Student: The target is a chemotaxis protein from Pseudomonas: MTISGAALKAASASKSENSDIEDSGLPENIQSILKMIRAIKKKIAEVMAKLQAIMTNRSLSPEQARTQSMALQAEVAGLNASLTSANNSLNKALQESGASSESIVKAASLAMK

The starting minibinder is: SKKKGLLSVVQFIQQAYQGGQQFFQAFVIQVVFEAPEGDFDEEAREEIREAIKEGQKFFEKFQDVLIKIIKILLKLAN

Predicted starting complex, target first:
Amino acid sequence: MTISGAALKAASASKSENSDIEDSGLPENIQSILKMIRAIKKKIAEVMAKLQAIMTNRSLSPEQARTQSMALQAEVAGLNASLTSANNSLNKALQESGASSESIVKAASLAMK
Amino acid sequence: SKKKGLLSVVQFIQQAYQGGQQFFQAFVIQVVFEAPEGDFDEEAREEIREAIKEGQKFFEKFQDVLIKIIKILLKLAN
Repeated sequence: MTISGAALKAASASKSENSDIEDSGLPENIQSILKMIRAIKKKIAEVMAKLQAIMTNRSLSPEQARTQSMALQAEVAGLNASLTSANNSLNKALQESGASSESIVKAASLAMK
Repeated sequence: SKKKGLLSVVQFIQQAYQGGQQFFQAFVIQVVFEAPEGDFDEEAREEIREAIKEGQKFFEKFQDVLIKIIKILLKLAN
């Protein structure tokens, strides 16, 4: 069993954040919403990583850790609300454009990545 | 009408996945909020971080299953 160089190159190419959206063939407005969803999800992941890092930051007092985590909590809450709104916009845009079943599945798959 | 049904199921699955993610986020946030006051030594904190990583991997796998289900539903609609 061998791992081909083509497989490694494909994995490297898939590192582009939005190339899959841009190559999807979906309408421009759908692509724009998908890019926004992806940016929000990336920011949520960054904030969650900061929260987890607080657990191992030995230079923080308990009060400092609580204050920082409360601020990050508020940021996650706002980002989750934005994500919900963006997902609703995506579904509305798909309905209004009369998207095919294949386009609906493709958009949903891209939104969930 | 099959297309409308597909969109509704897809929307429900997306909402369920986001809800599960938010529940997991709340768990992580609560642990981080309680950890400064708790009697957690360094080993316990690392064990919690590993459990969080495993939970994240679970939700990634769950997401893959949901995408597969949506694709199967597409085939059935055709």

All structures and outcomes here are computed predictions, not measurements.

The first mutant changes binder leucine 7 to tyrosine and valine 28 to leucine. Leu7 touches target Gln95 and Ile104, and Val28 touches target Met48. What happens?

Tutor: It is a poorer predicted binder, so the starting design remains the incumbent. Tyr7 adds a hydrogen bond to the backbone of target Asn91, but Leu28 leaves Met48, a loss that may outweigh the gain.

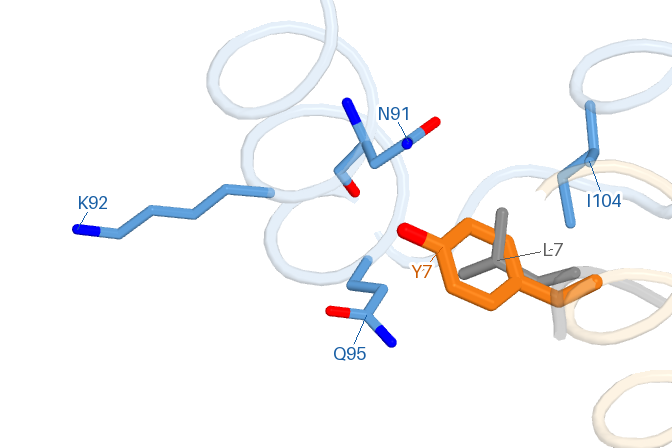
Leucine 7 to tyrosine near Asn91, Gln95 and Ile104, with the old side chain gray, the new orange and target residues blue. The close-ups each come from a single predicted structure, whose polar contacts are dashed; the text goes by what most predictions agree on, which may be fewer bonds.

Student: What about arginine 49 to glutamine? Arg49 rests against target Met55.

Tutor: That is predicted to strengthen binding, and is kept. Gln49 still touches Met55 and hydrogen-bonds to the backbone of target Gln52, which its shorter, neutral side chain may reach more comfortably.

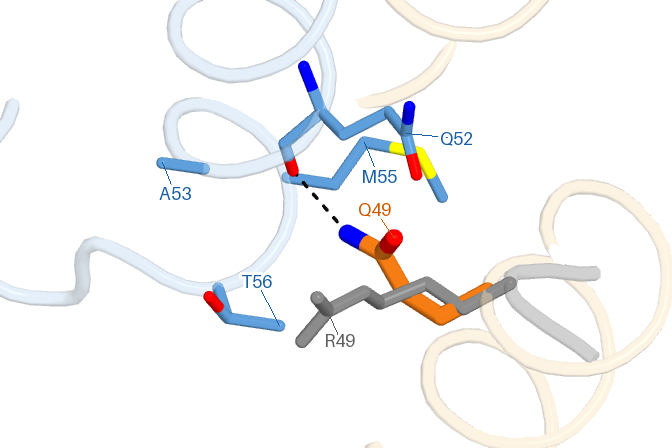
Arginine 49 to glutamine beside target Gln52 and Met55.

Student: And lysine 3 to leucine, leucine 6 to tyrosine and isoleucine 29 to valine? On the target, Lys3 bonds to the Gly98 and Ala99 backbone, Leu6 touches Ser101 and Val105, and Ile29 touches Leu51 and Gln73.

Tutor: The mutant is a far poorer predicted binder. Those backbone bonds disappear, along with the contacts to Val105 and Leu51. Lost hydrophobic packing may contribute, though no mutation is isolated.

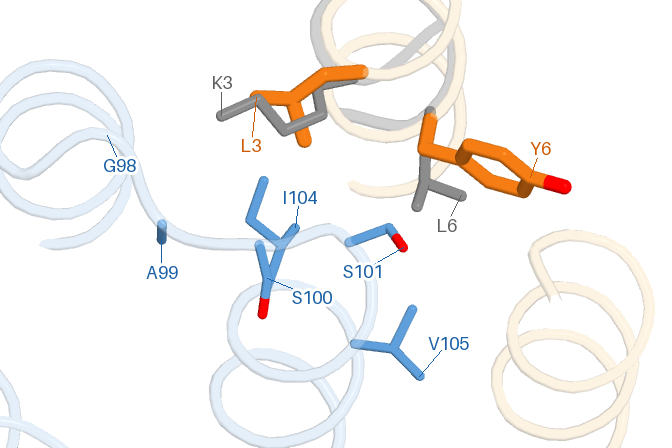
Lysine 3 to leucine and leucine 6 to tyrosine near target Gly98, Ala99 and Ser101.

Student: Glu42 forms a salt bridge with target Arg58, and Gln63 touches target Met112. What if glutamate 42 goes to aspartate and glutamine 63 to asparagine?

Tutor: Together they are predicted to weaken binding. The bridge survives, but Asn63 hardly reaches Met112, a possible cost of shortening it.

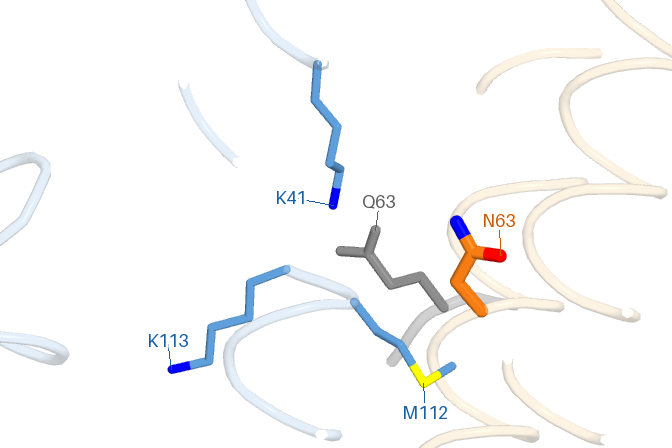
Glutamine 63 to asparagine beside target Met112.

Student: How about isoleucine 52 to tyrosine and isoleucine 67 to threonine? Binder Ile52 meets target Gln52, while Ile67 meets target Ser109 and Met112.

Tutor: These are predicted to weaken binding greatly. Tyr52 reaches target Met48, which binder Val28 loses, and the smaller, polar Thr67 gives up Met112. Either disturbance could be responsible.

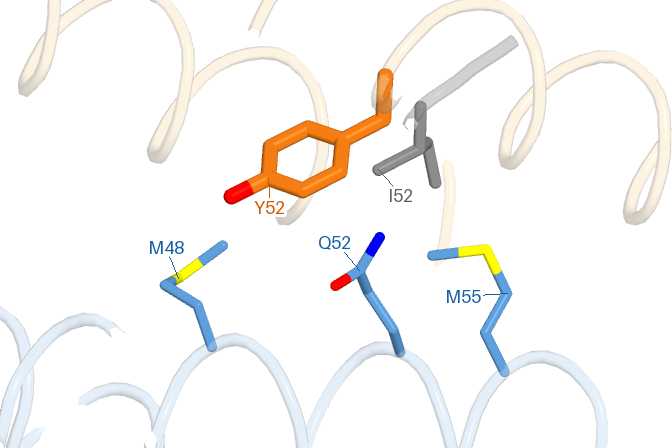
Isoleucine 52 to tyrosine near target Met48 and Gln52.

Student: Next are arginine 45 to lysine, glutamine 49 to phenylalanine and lysine 71 to arginine. Arg45 and Gln49 bond to the target backbone at Met55 and Gln52 respectively; Lys71 grazes target Val105 and Ser109.

Tutor: This makes a much poorer predicted binder. Both bonds vanish, Arg71 finds no steady partner, and binder Val32 loses target Leu51 and Ile54. Phe49 lies against Gln52 and Met55, apparently without compensating.

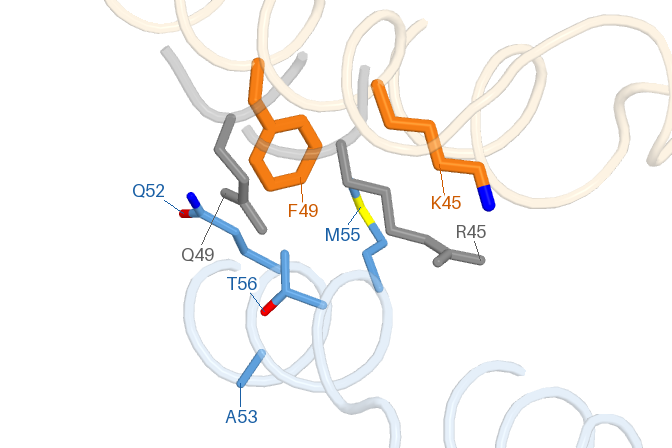
Glutamine 49 to phenylalanine and arginine 45 to lysine near target Gln52 and Met55.

Student: What of proline 36 to isoleucine, glutamate 37 to aspartate and glutamine 63 to threonine? On the target, Pro36 touches Pro62 and Ala65, Glu37 pairs with Arg66, and Gln63 touches Met112.

Tutor: The result is a better predicted binder and the new incumbent. Ile36 adds target Ile54 and Arg66, Asp37 keeps the salt bridge, and Thr63 retains Met112. Broader nonpolar packing may help, as may a new hydrogen bond from binder Tyr17 to target Lys41.

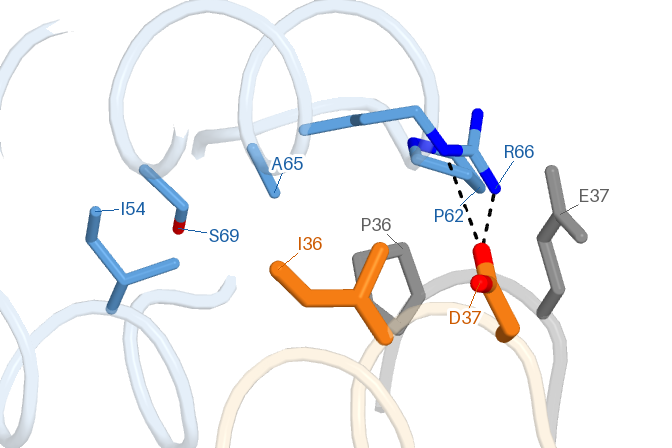
Proline 36 to isoleucine and glutamate 37 to aspartate near target Ile54, Pro62 and Arg66.

Student: And isoleucine 52 to leucine alone, at the contact with target Gln52?

Tutor: Predicted binding is about the same, so the incumbent stays. Leucine makes the same contact, suggesting that either branching pattern fits.

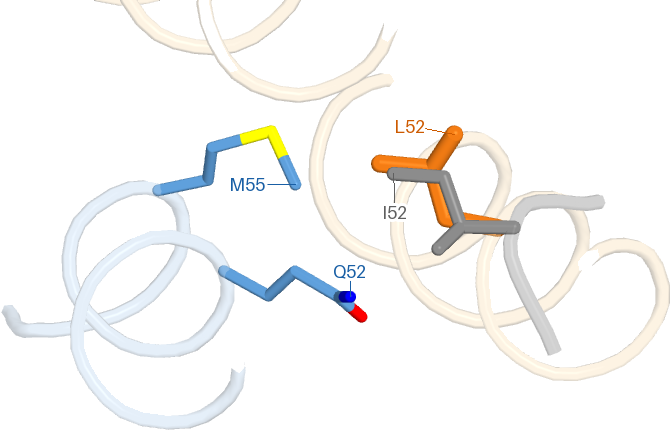
Isoleucine 52 to leucine beside target Gln52 and Met55.

Student: Consider glutamine 25 to tyrosine, valine 28 to lysine and isoleucine 36 to tyrosine. Gln25 bonds to target Asn80 and, like Val28, touches target Met48. Ile36 sits among target Ile54, Pro62, Ala65 and Arg66.

Tutor: They are predicted to weaken binding sharply. Tyr36 gains bonds to the target backbone, but Tyr25 loses the Asn80 bond and Lys28 brings charge beside nonpolar Met48. Bulk or charge may fit poorly here.

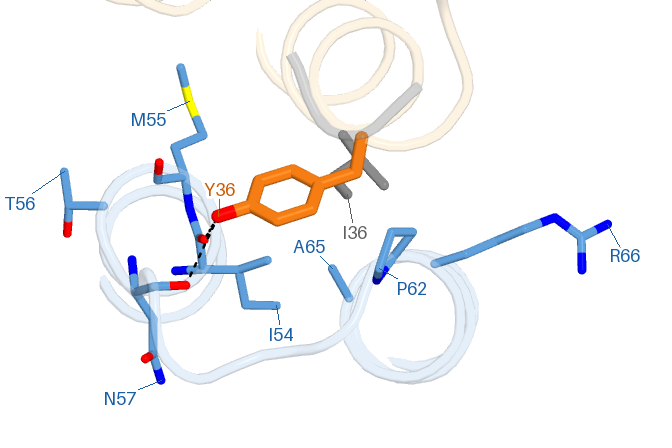
Isoleucine 36 to tyrosine near target Ile54, Asn57 and Ala65.

Student: What about lysine 3 to threonine, valine 32 to tryptophan and lysine 71 to leucine? Lys3 bonds to target Gly98 and Ala99, Val32 touches target Leu51 and Met55, and Lys71 skims the surface.

Tutor: Predicted binding hardly changes, and none is kept. Thr3 loses both bonds, Trp32 trades Leu51 for target Thr56, and Leu71 remains peripheral. Those bonds seem dispensable, unless the other changes offset their loss.

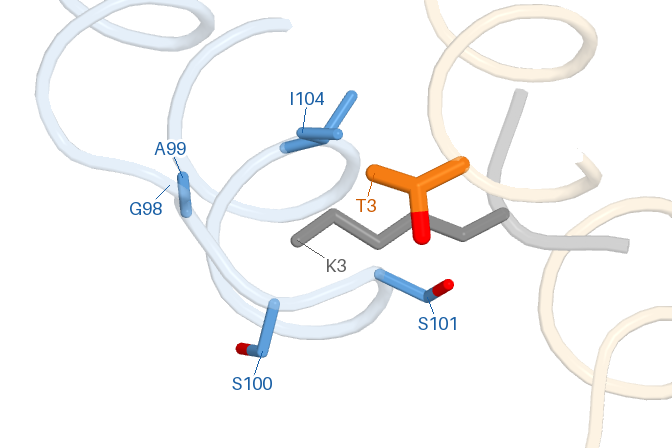
Lysine 3 to threonine near target Gly98 and Ala99.

Student: Gln18 brushes target Thr84 and Asn87, and Gln22 touches target Asn80. How do glutamine 18 to leucine and glutamine 22 to arginine fare?

Tutor: The pair is predicted to strengthen binding and carries forward. Leu18 settles against target Leu83 and Asn87, while Arg22 hydrogen-bonds to Thr84 and the Asn80 backbone. This mixed surface plausibly suits a hydrophobic residue beside a long hydrogen-bond donor.

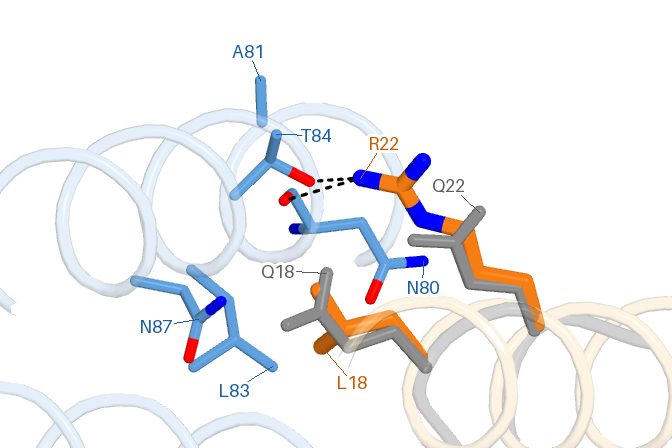
Glutamine 18 to leucine and glutamine 22 to arginine near target Asn80, Leu83 and Thr84.

Student: And tyrosine 17 to arginine with isoleucine 67 to methionine? Both old residues touch target Met112, and Tyr17 bonds to target Lys41.

Tutor: That mutant is a poorer predicted binder. Met67 adds target Ala108 and Arg17 bonds to the Met112 backbone, but the arginine lies near positively charged Lys41, so repulsion is a likely cost.

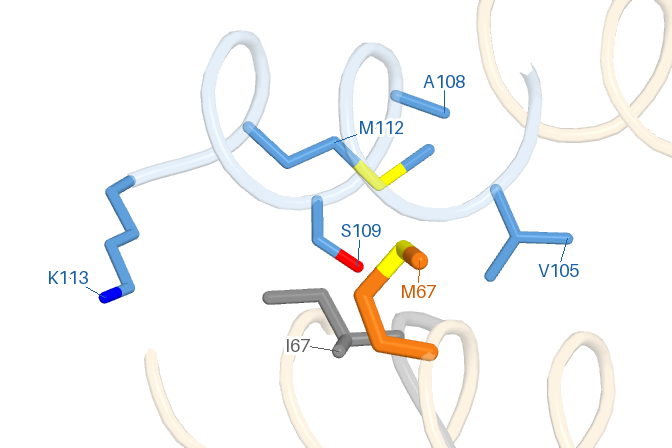
Isoleucine 67 to methionine near target Ala108, Ser109 and Met112.

Student: What does tyrosine 17 to phenylalanine do at those same contacts?

Tutor: It leaves predicted binding essentially level, and Tyr17 stays. Phe17 keeps target Met112 without bonding to Lys41, so the hydroxyl appears to add little.

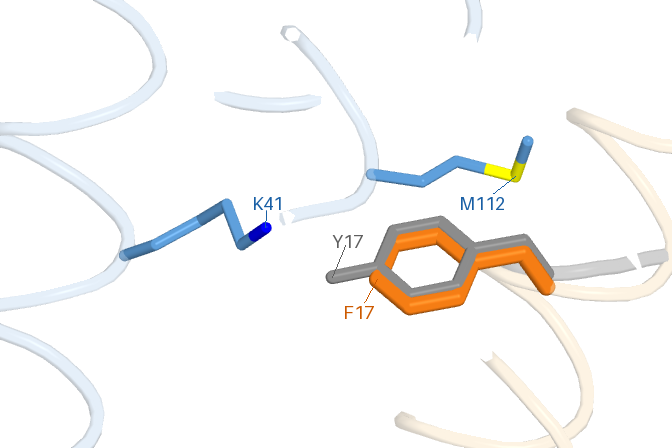
Tyrosine 17 to phenylalanine beside target Lys41 and Met112.

Student: Take isoleucine 67 to leucine and isoleucine 70 to leucine. Ile67 touches target Ser109 and Met112, and Ile70 touches target Val105.

Tutor: A better predicted binder results and becomes the incumbent. Leu67 keeps both partners, while Leu70 shifts to target Ala108 and Ser109, perhaps fitting that helix more closely. The gain comes despite binder Gln49 losing its backbone bond.

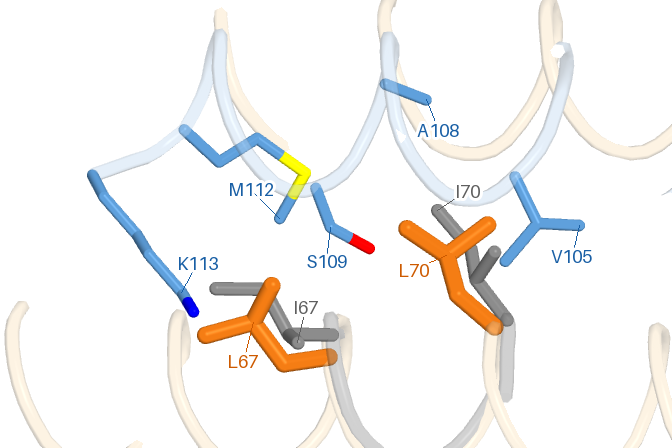
Isoleucines 67 and 70 to leucine near target Ala108, Ser109 and Met112.

Student: How about isoleucine 36 to arginine, leucine 66 to methionine and leucine 67 to tyrosine? Ile36 now touches target Ile54 and Ala65, and both leucines touch target Met112.

Tutor: The combination is predicted to weaken binding severely. Arg36 bonds to the target backbone at Ile54, Asn57 and Leu60, but neither Met66 nor Tyr67 holds Met112. Uncovering that methionine may cost more than the bonds return.

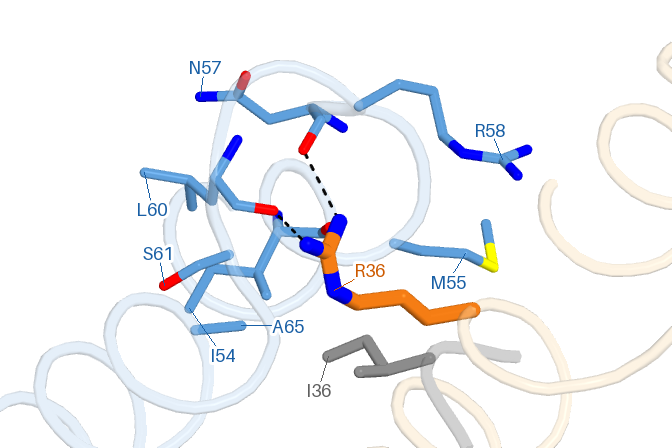
Isoleucine 36 to arginine near target Ile54, Asn57 and Leu60, with the old binder overlaid on the new pose.

Student: And leucine 7 to methionine, valine 31 to lysine and arginine 45 to alanine? Leu7 touches target Gln95 and Ile104, Val31 has no steady partner, and Arg45 bonds to the backbone of target Met55.

Tutor: They are predicted to strengthen binding, and all are kept. Flexible Met7 adds target Asn91, while Lys31 and Ala45 only graze Met55. Binder Phe33 and Ile36 gain contact with target Arg66, so improved packing may outweigh the lost bond.

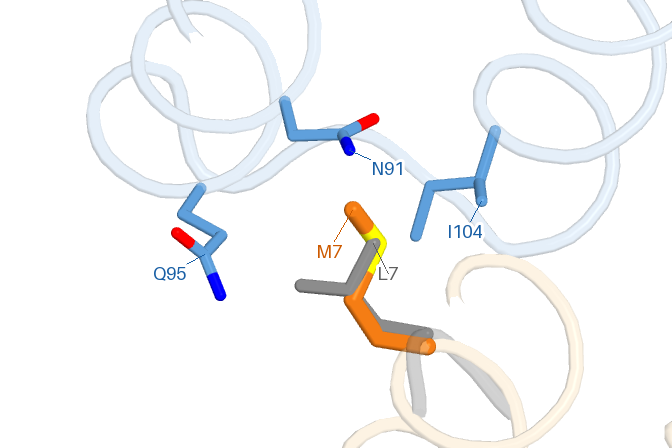
Leucine 7 to methionine near target Asn91, Gln95 and Ile104.

Student: Which design is best overall?

Tutor: This last incumbent, a far better predicted binder than the start: SKKKGLMSVVQFIQQAYLGGQRFFQAFVIQKVFEAIDGDFDEEAAEEIQEAIKEGQKFFEKFTDVLLKILKILLKLAN

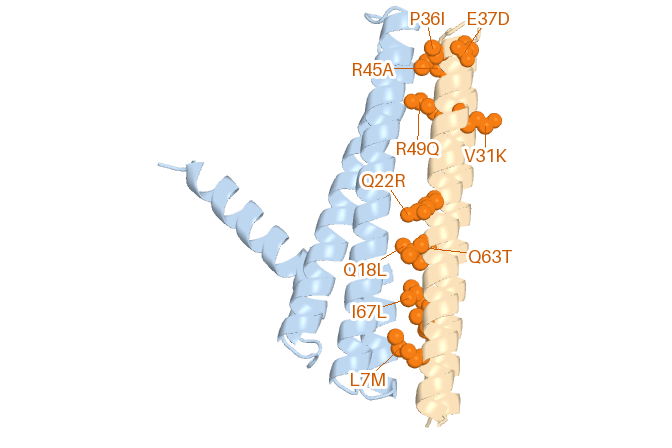
The final complex, with the target pale blue, the binder pale orange and side chains changed from the start as orange spheres.

Student: So what does this target want from a binder?

Tutor: The predictions favor moderately sized nonpolar side chains along both binder helices, though most mutations come in groups and share the credit. On the first helix, Met7 covers target Ile104, Leu18 meets target Leu83, and Val28, Ile29 and Val32 cover target Met48, Leu51 and Met55. Phe33 and Ile36 lie against target Arg66. On the second, Leu66 and Leu67 hold target Met112, helped by an aromatic ring at binder position 17, while Leu70 meets target Ala108.

The favored polar links join binder Arg22 and Gln25 to target Thr84 and Asn80, and an acid at binder position 37 to target Arg66. The predictions argue against positive charge near target Lys41, and against surrendering packing on target Met48 or Met112, even in exchange for new backbone hydrogen bonds.